Nanobody substitutions against a Granulicella BFN domain-containing protein

This site on a BFN domain-containing protein from Granulicella mixes exposed valine, methionine and phenylalanine side chains with acidic residues and stretches of accessible backbone. A binder has to cover the nonpolar surface while compensating the polar groups for the water it displaces. All structures and outcomes here are computed, and none is measured.

Target sequence, possibly one domain of the protein: MTAEDIEVLKESVDRVLAIELVAGEQFFAEIVMVVDEPPTPDVFVLRVLREPDGVFVATSNTGESFLLADISRVARIPGVDYSSE

Starting nanobody: QVKLEESGGGLVQAGGSLRLSCAASGSTIIFHRMGWFRQAPGKEREFVADIKRNGDTKYYADSVKGRFTIYRDNYKNTVYLQMNSLKPEDTAVYYCNAFSRRDFEFYWGQGTQVTVSS

Numbering is sequential along each chain and follows no antibody scheme. All substitutions are in the binder, and each mutant is compared with the parent sequence, the best design up to that point.

With p.Lys58Thr + p.Phe99Tyr, predicted affinity increases. In CDR3, Tyr99 keeps the phenylalanine's contact with target Val13 and adds a hydrogen bond to the backbone of target Lys10. Position 58 in CDR2 only grazes target Asn61 before and after. The new hydroxyl is the likelier cause, although neither substitution is tested alone. Both are carried forward.

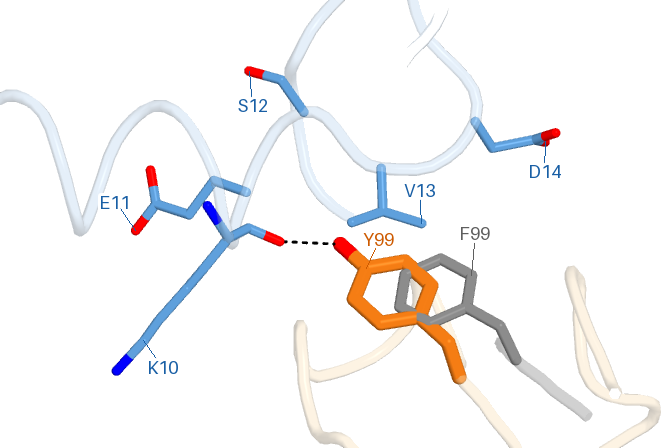
Binder p.Phe99Tyr beside target Lys10 to Asp14, with the old side chain gray, the new one orange and target residues blue. Throughout, dashed lines are the polar contacts of just the one model drawn; some don't hold up in repeat predictions, and the text doesn't count them.

Against the parent sequence, p.Asp50Ser + p.Arg102Val is predicted to give a poorer binder. Asp50 in CDR2 rests against target Val32, which serine hardly reaches, and binder Arg33 stops packing against target Asp14. Position 102 in CDR3 stays at the fringe of target Ser84 and Glu85. Looser packing around position 50 may be responsible, and the pair is dropped.

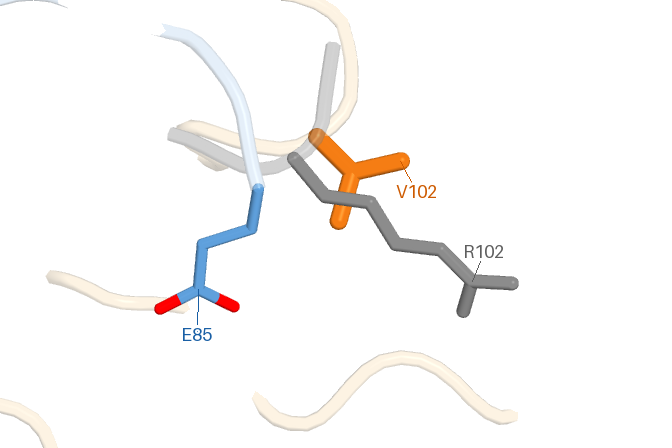
Binder p.Arg102Val near target Glu85.

The p.Phe106Ile mutant is modelled as a stronger binder and becomes the parent sequence. The CDR3 phenylalanine touches target Lys10, Val13, Met33 and Val34, whereas isoleucine keeps only Met33 and Val34. Binder framework Glu44 gains a hydrogen bond to target Thr40, so the smaller hydrophobic side chain may let the surfaces settle together better.

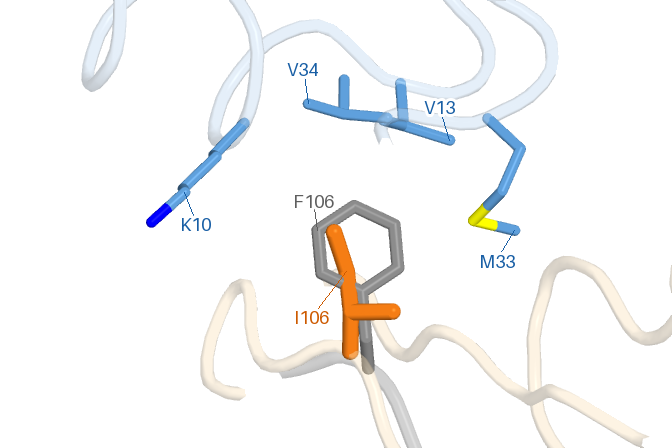
Binder p.Phe106Ile with target Lys10, Val13, Met33 and Val34.

The pair p.Tyr99Ser + p.Arg102Asn seems to diminish predicted affinity sharply and is discarded. No reliable complex emerges. Serine is probably too short to replace the tyrosine's packing against target Val13 and Met33 or its bond to target Lys10, though the peripheral change at 102 may contribute.

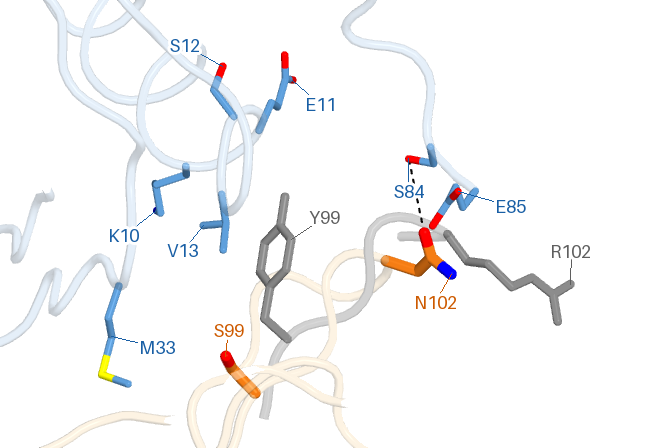
Binder p.Tyr99Ser + p.Arg102Asn with target Lys10, Val13, Met33, Ser84 and Glu85.

Computationally, p.Ile106Asn binds less favorably than the parent sequence. Asparagine trades packing against target Met33 and Val34 for a hydrogen bond to the Val34 backbone. Binder Phe37 and Glu44 also lose target Val35 and Thr40, respectively. The polar bond apparently does not repay these losses, and isoleucine stays.

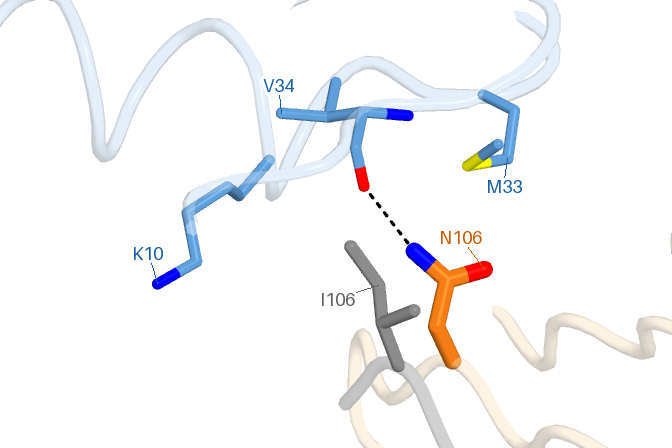
Binder p.Ile106Asn with target Lys10, Met33 and Val34.

The prediction for p.Arg33Gln + p.Lys52Ala is a large loss of affinity, with no dependable binding mode. In the parent, Arg33 in CDR1 forms salt bridges with target Asp14 and Glu30, and Lys52 in CDR2 also pairs with Glu30. Neutral replacements presumably leave this acidic patch uncompensated. Their separate costs are unknown, and neither is kept.

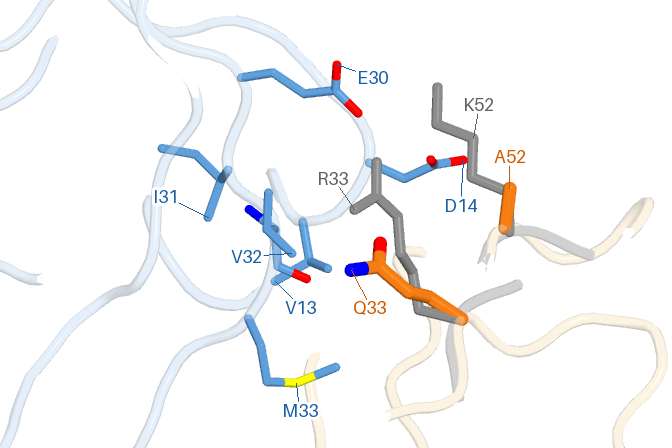
Binder p.Arg33Gln + p.Lys52Ala overlaid on the parent pose, near target Asp14, Glu30 and Val32.

With p.Arg33Ala + p.Arg101Pro, affinity is expected to fall steeply, and the mutant cannot be placed with confidence. Besides the Arg33 salt bridges, it gives up CDR3 Arg101, whose side chain hydrogen-bonds to the target backbone at Glu11, Val13, Tyr82 and Ser83. Proline cannot donate such bonds and may distort the loop. Either substitution could explain the result, and both are dropped.

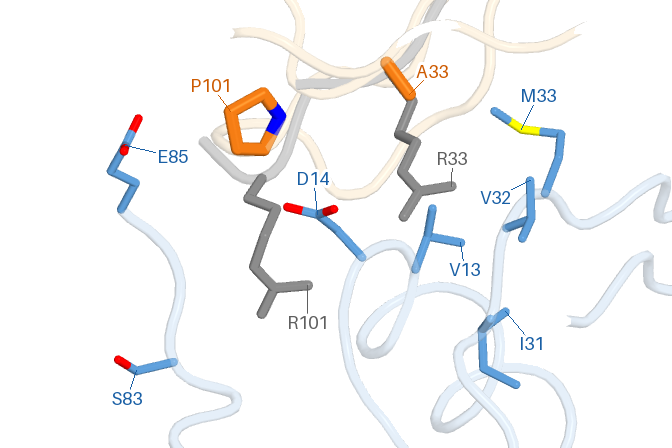
Binder p.Arg33Ala + p.Arg101Pro overlaid on the parent pose, near target Val13, Asp14, Val32 and Ser83.

Relative to the parent sequence, p.Tyr99Arg is predicted to make a much poorer binder. No trustworthy structure results, but a flexible, charged side chain plausibly suits target Val13 and Met33 less well than an aromatic ring does. Tyrosine is retained.

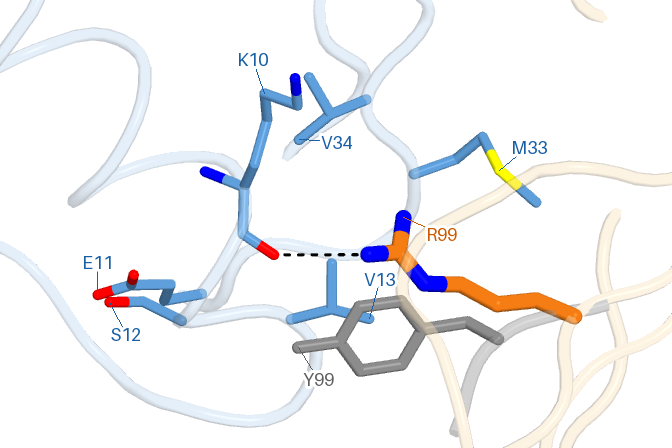
Binder p.Tyr99Arg with target Lys10, Val13 and Met33.

The p.Arg101Tyr mutant is computed to be a far weaker binder and is set aside. Its position on the target is uncertain. A rigid ring with one hydroxyl probably cannot imitate the guanidinium group, which donates hydrogen bonds in several directions.

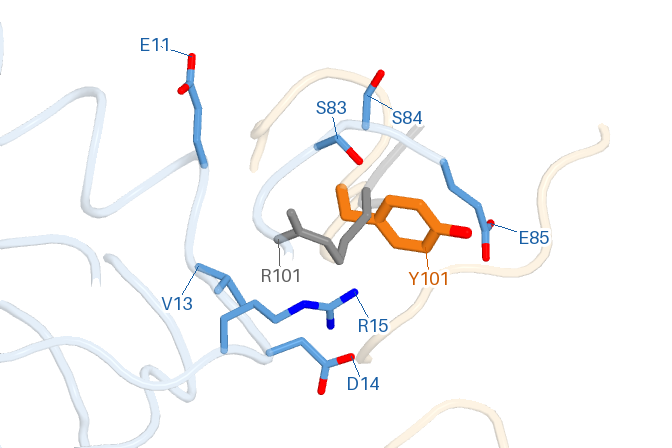
Binder p.Arg101Tyr overlaid on the parent pose, near target Glu11, Val13, Arg15 and Ser83.

Combining p.Asn97Leu + p.Tyr99Trp appears to reduce modelled affinity greatly, leaving no convincing complex. In the parent, both CDR3 residues touch target Met33. Tryptophan may be too bulky and lacks the hydroxyl that reaches target Lys10, but the leucine could also be at fault. Neither is adopted.

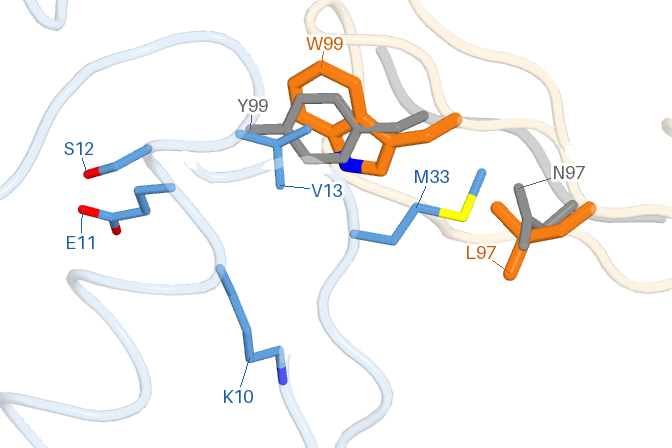
Binder p.Asn97Leu + p.Tyr99Trp with target Lys10, Val13 and Met33.

In the calculations, p.Phe104Trp binds far less favorably than the parent sequence and is rejected. The larger CDR3 ring still meets target Glu11 and Ser84 but loses Ser83. Hydrogen bonds from binder Tyr99, Arg101 and Glu44 to target Lys10, Glu11 and Thr40, respectively, disappear, although binder Asp62 gains one to target Thr62. The added bulk may push neighboring residues out of position.

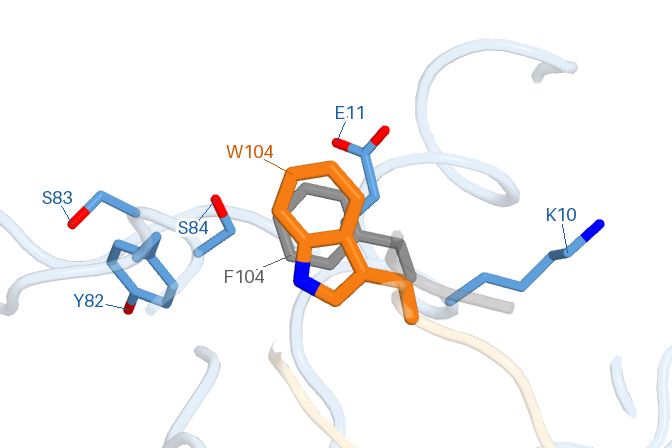
Binder p.Phe104Trp with target Glu11, Ser83 and Ser84.

For p.Arg101Ser, the expectation is a large drop in affinity. The main-chain hydrogen bond to target Glu85 survives, but all the arginine's side-chain contacts vanish, as does the bond from binder Tyr99 to target Lys10. This suggests that the long side chain anchors the loop, and arginine stays.

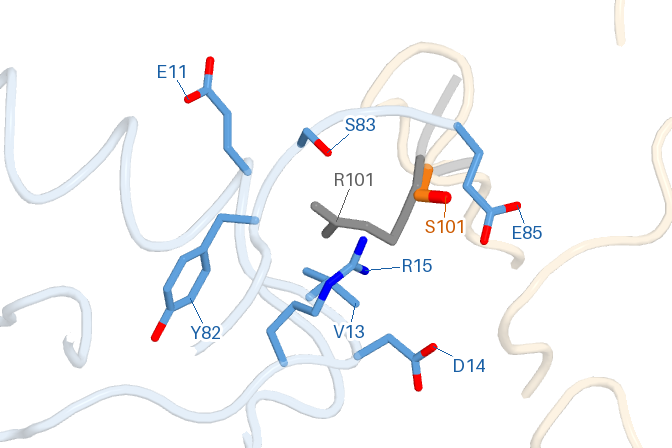
Binder p.Arg101Ser with target Glu11, Val13, Tyr82, Ser83 and Glu85.

With p.Ile106Arg, computed affinity decreases. Arginine touches target Met33 and hydrogen-bonds to the target Val32 backbone, but no longer packs against Val34. Binder Phe37 and Glu44 again lose target Val35 and Thr40, and a salt bridge gained between binder Arg45 and target Asp42 appears insufficient to compensate. The parent sequence stands.

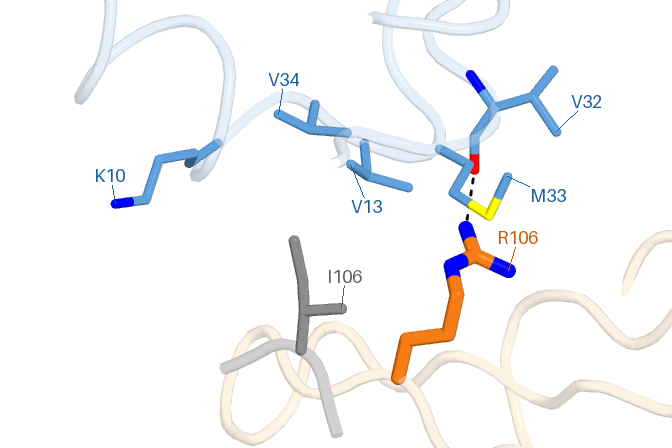
Binder p.Ile106Arg with target Val32, Met33 and Val34.

Compared with the parent sequence, p.Ile106His is predicted to bind more poorly and is not kept. Histidine lies against target Val13 and Met33 and leaves Val34, with the same framework losses as arginine. A compact aliphatic group seems to fit this nonpolar spot better than a ring or a polar side chain.

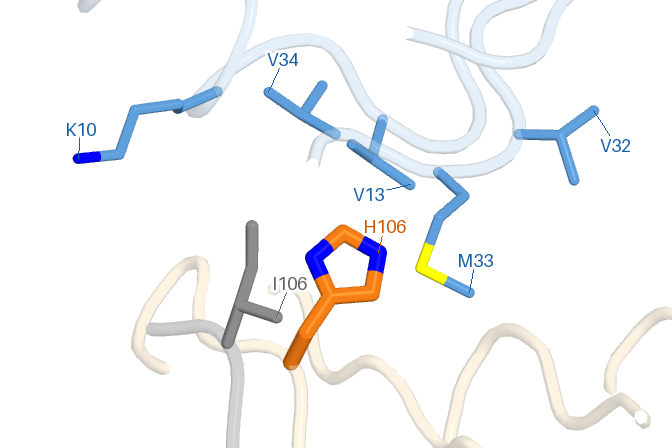
Binder p.Ile106His with target Val13, Met33 and Val34.

The p.Arg101Lys mutant is a weaker binder in the model and is dropped. Lysine forms a salt bridge with target Asp14 but loses the bonds to the target backbone at Glu11, Val13, Tyr82 and Ser83. The penalty is milder than with serine or tyrosine, suggesting that length and charge supply part of what arginine offers.

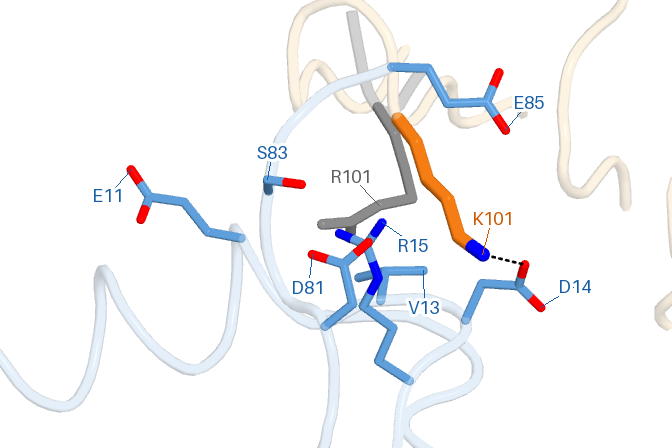
Binder p.Arg101Lys with target Glu11, Val13, Asp14, Arg15 and Ser83.

The pair p.Tyr99Leu + p.Arg102Tyr seems to cut predicted affinity severely and is discarded without a reliable pose. Leucine is hydrophobic but has neither the flat ring nor the hydroxyl that bonds to target Lys10. That fits the other results at 99, although the effect of Tyr102 cannot be separated.

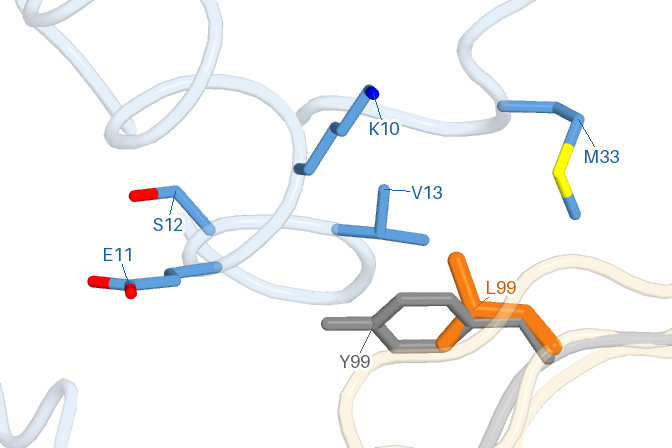
Binder p.Tyr99Leu overlaid on the parent pose, near target Lys10, Val13 and Met33.

Computationally, p.Tyr59Val binds far more favorably than the parent sequence and is adopted. The CDR2 tyrosine packs against target Leu46, while valine contacts both Leu46 and Val32. Next to it, binder Tyr60 gains a main-chain hydrogen bond with target Gly63. The smaller branched side chain may let the backbones approach more closely, outweighing the lost contact between binder Phe104 and target Ser83.

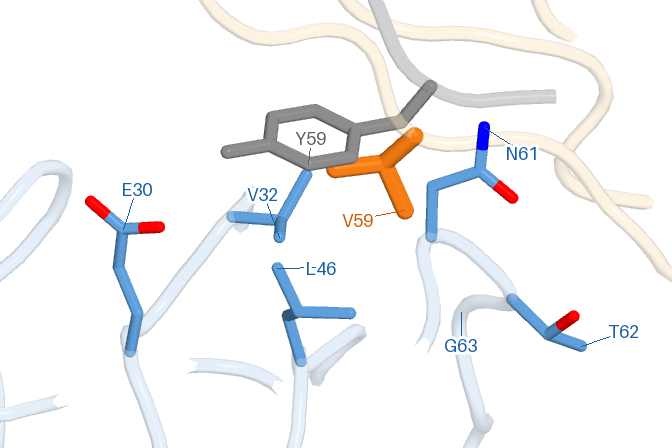
Binder p.Tyr59Val with target Val32, Leu46 and Gly63.

The best design overall carries p.Lys58Thr + p.Tyr59Val + p.Phe99Tyr + p.Phe106Ile. It is predicted to bind far better than the starting nanobody, with a confidently modelled interface.

Final sequence: QVKLEESGGGLVQAGGSLRLSCAASGSTIIFHRMGWFRQAPGKEREFVADIKRNGDTTVYADSVKGRFTIYRDNYKNTVYLQMNSLKPEDTAVYYCNAYSRRDFEIYWGQGTQVTVSS

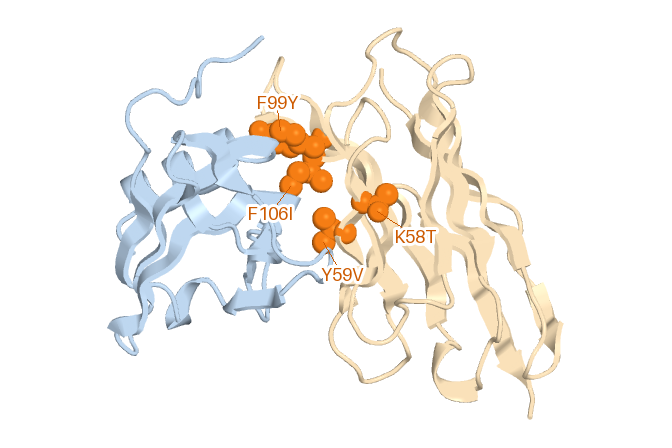
The final complex, with the target pale blue, the binder pale orange and side chains that differ from the start as orange spheres.

The predictions favor a binder that hydrogen-bonds to the target's exposed backbone through Arg101 and Tyr99, and keeps Phe104 beside them. They favor retaining positive charge opposite target Asp14 and Glu30, supplied by binder Arg33 and Lys52, though neither is tested alone. Compact, branched hydrophobic residues do best at binder positions 59 and 106, with valine against target Val32 and Leu46 and isoleucine against target Met33 and Val34. Binder Asp50 is reasonably left in place, while positions 58 and 102 make little contact. The changes to avoid are replacing Arg101, even with lysine, enlarging Phe104 to tryptophan, putting polar or charged residues at 106, and straying from a tyrosine-sized ring at 99.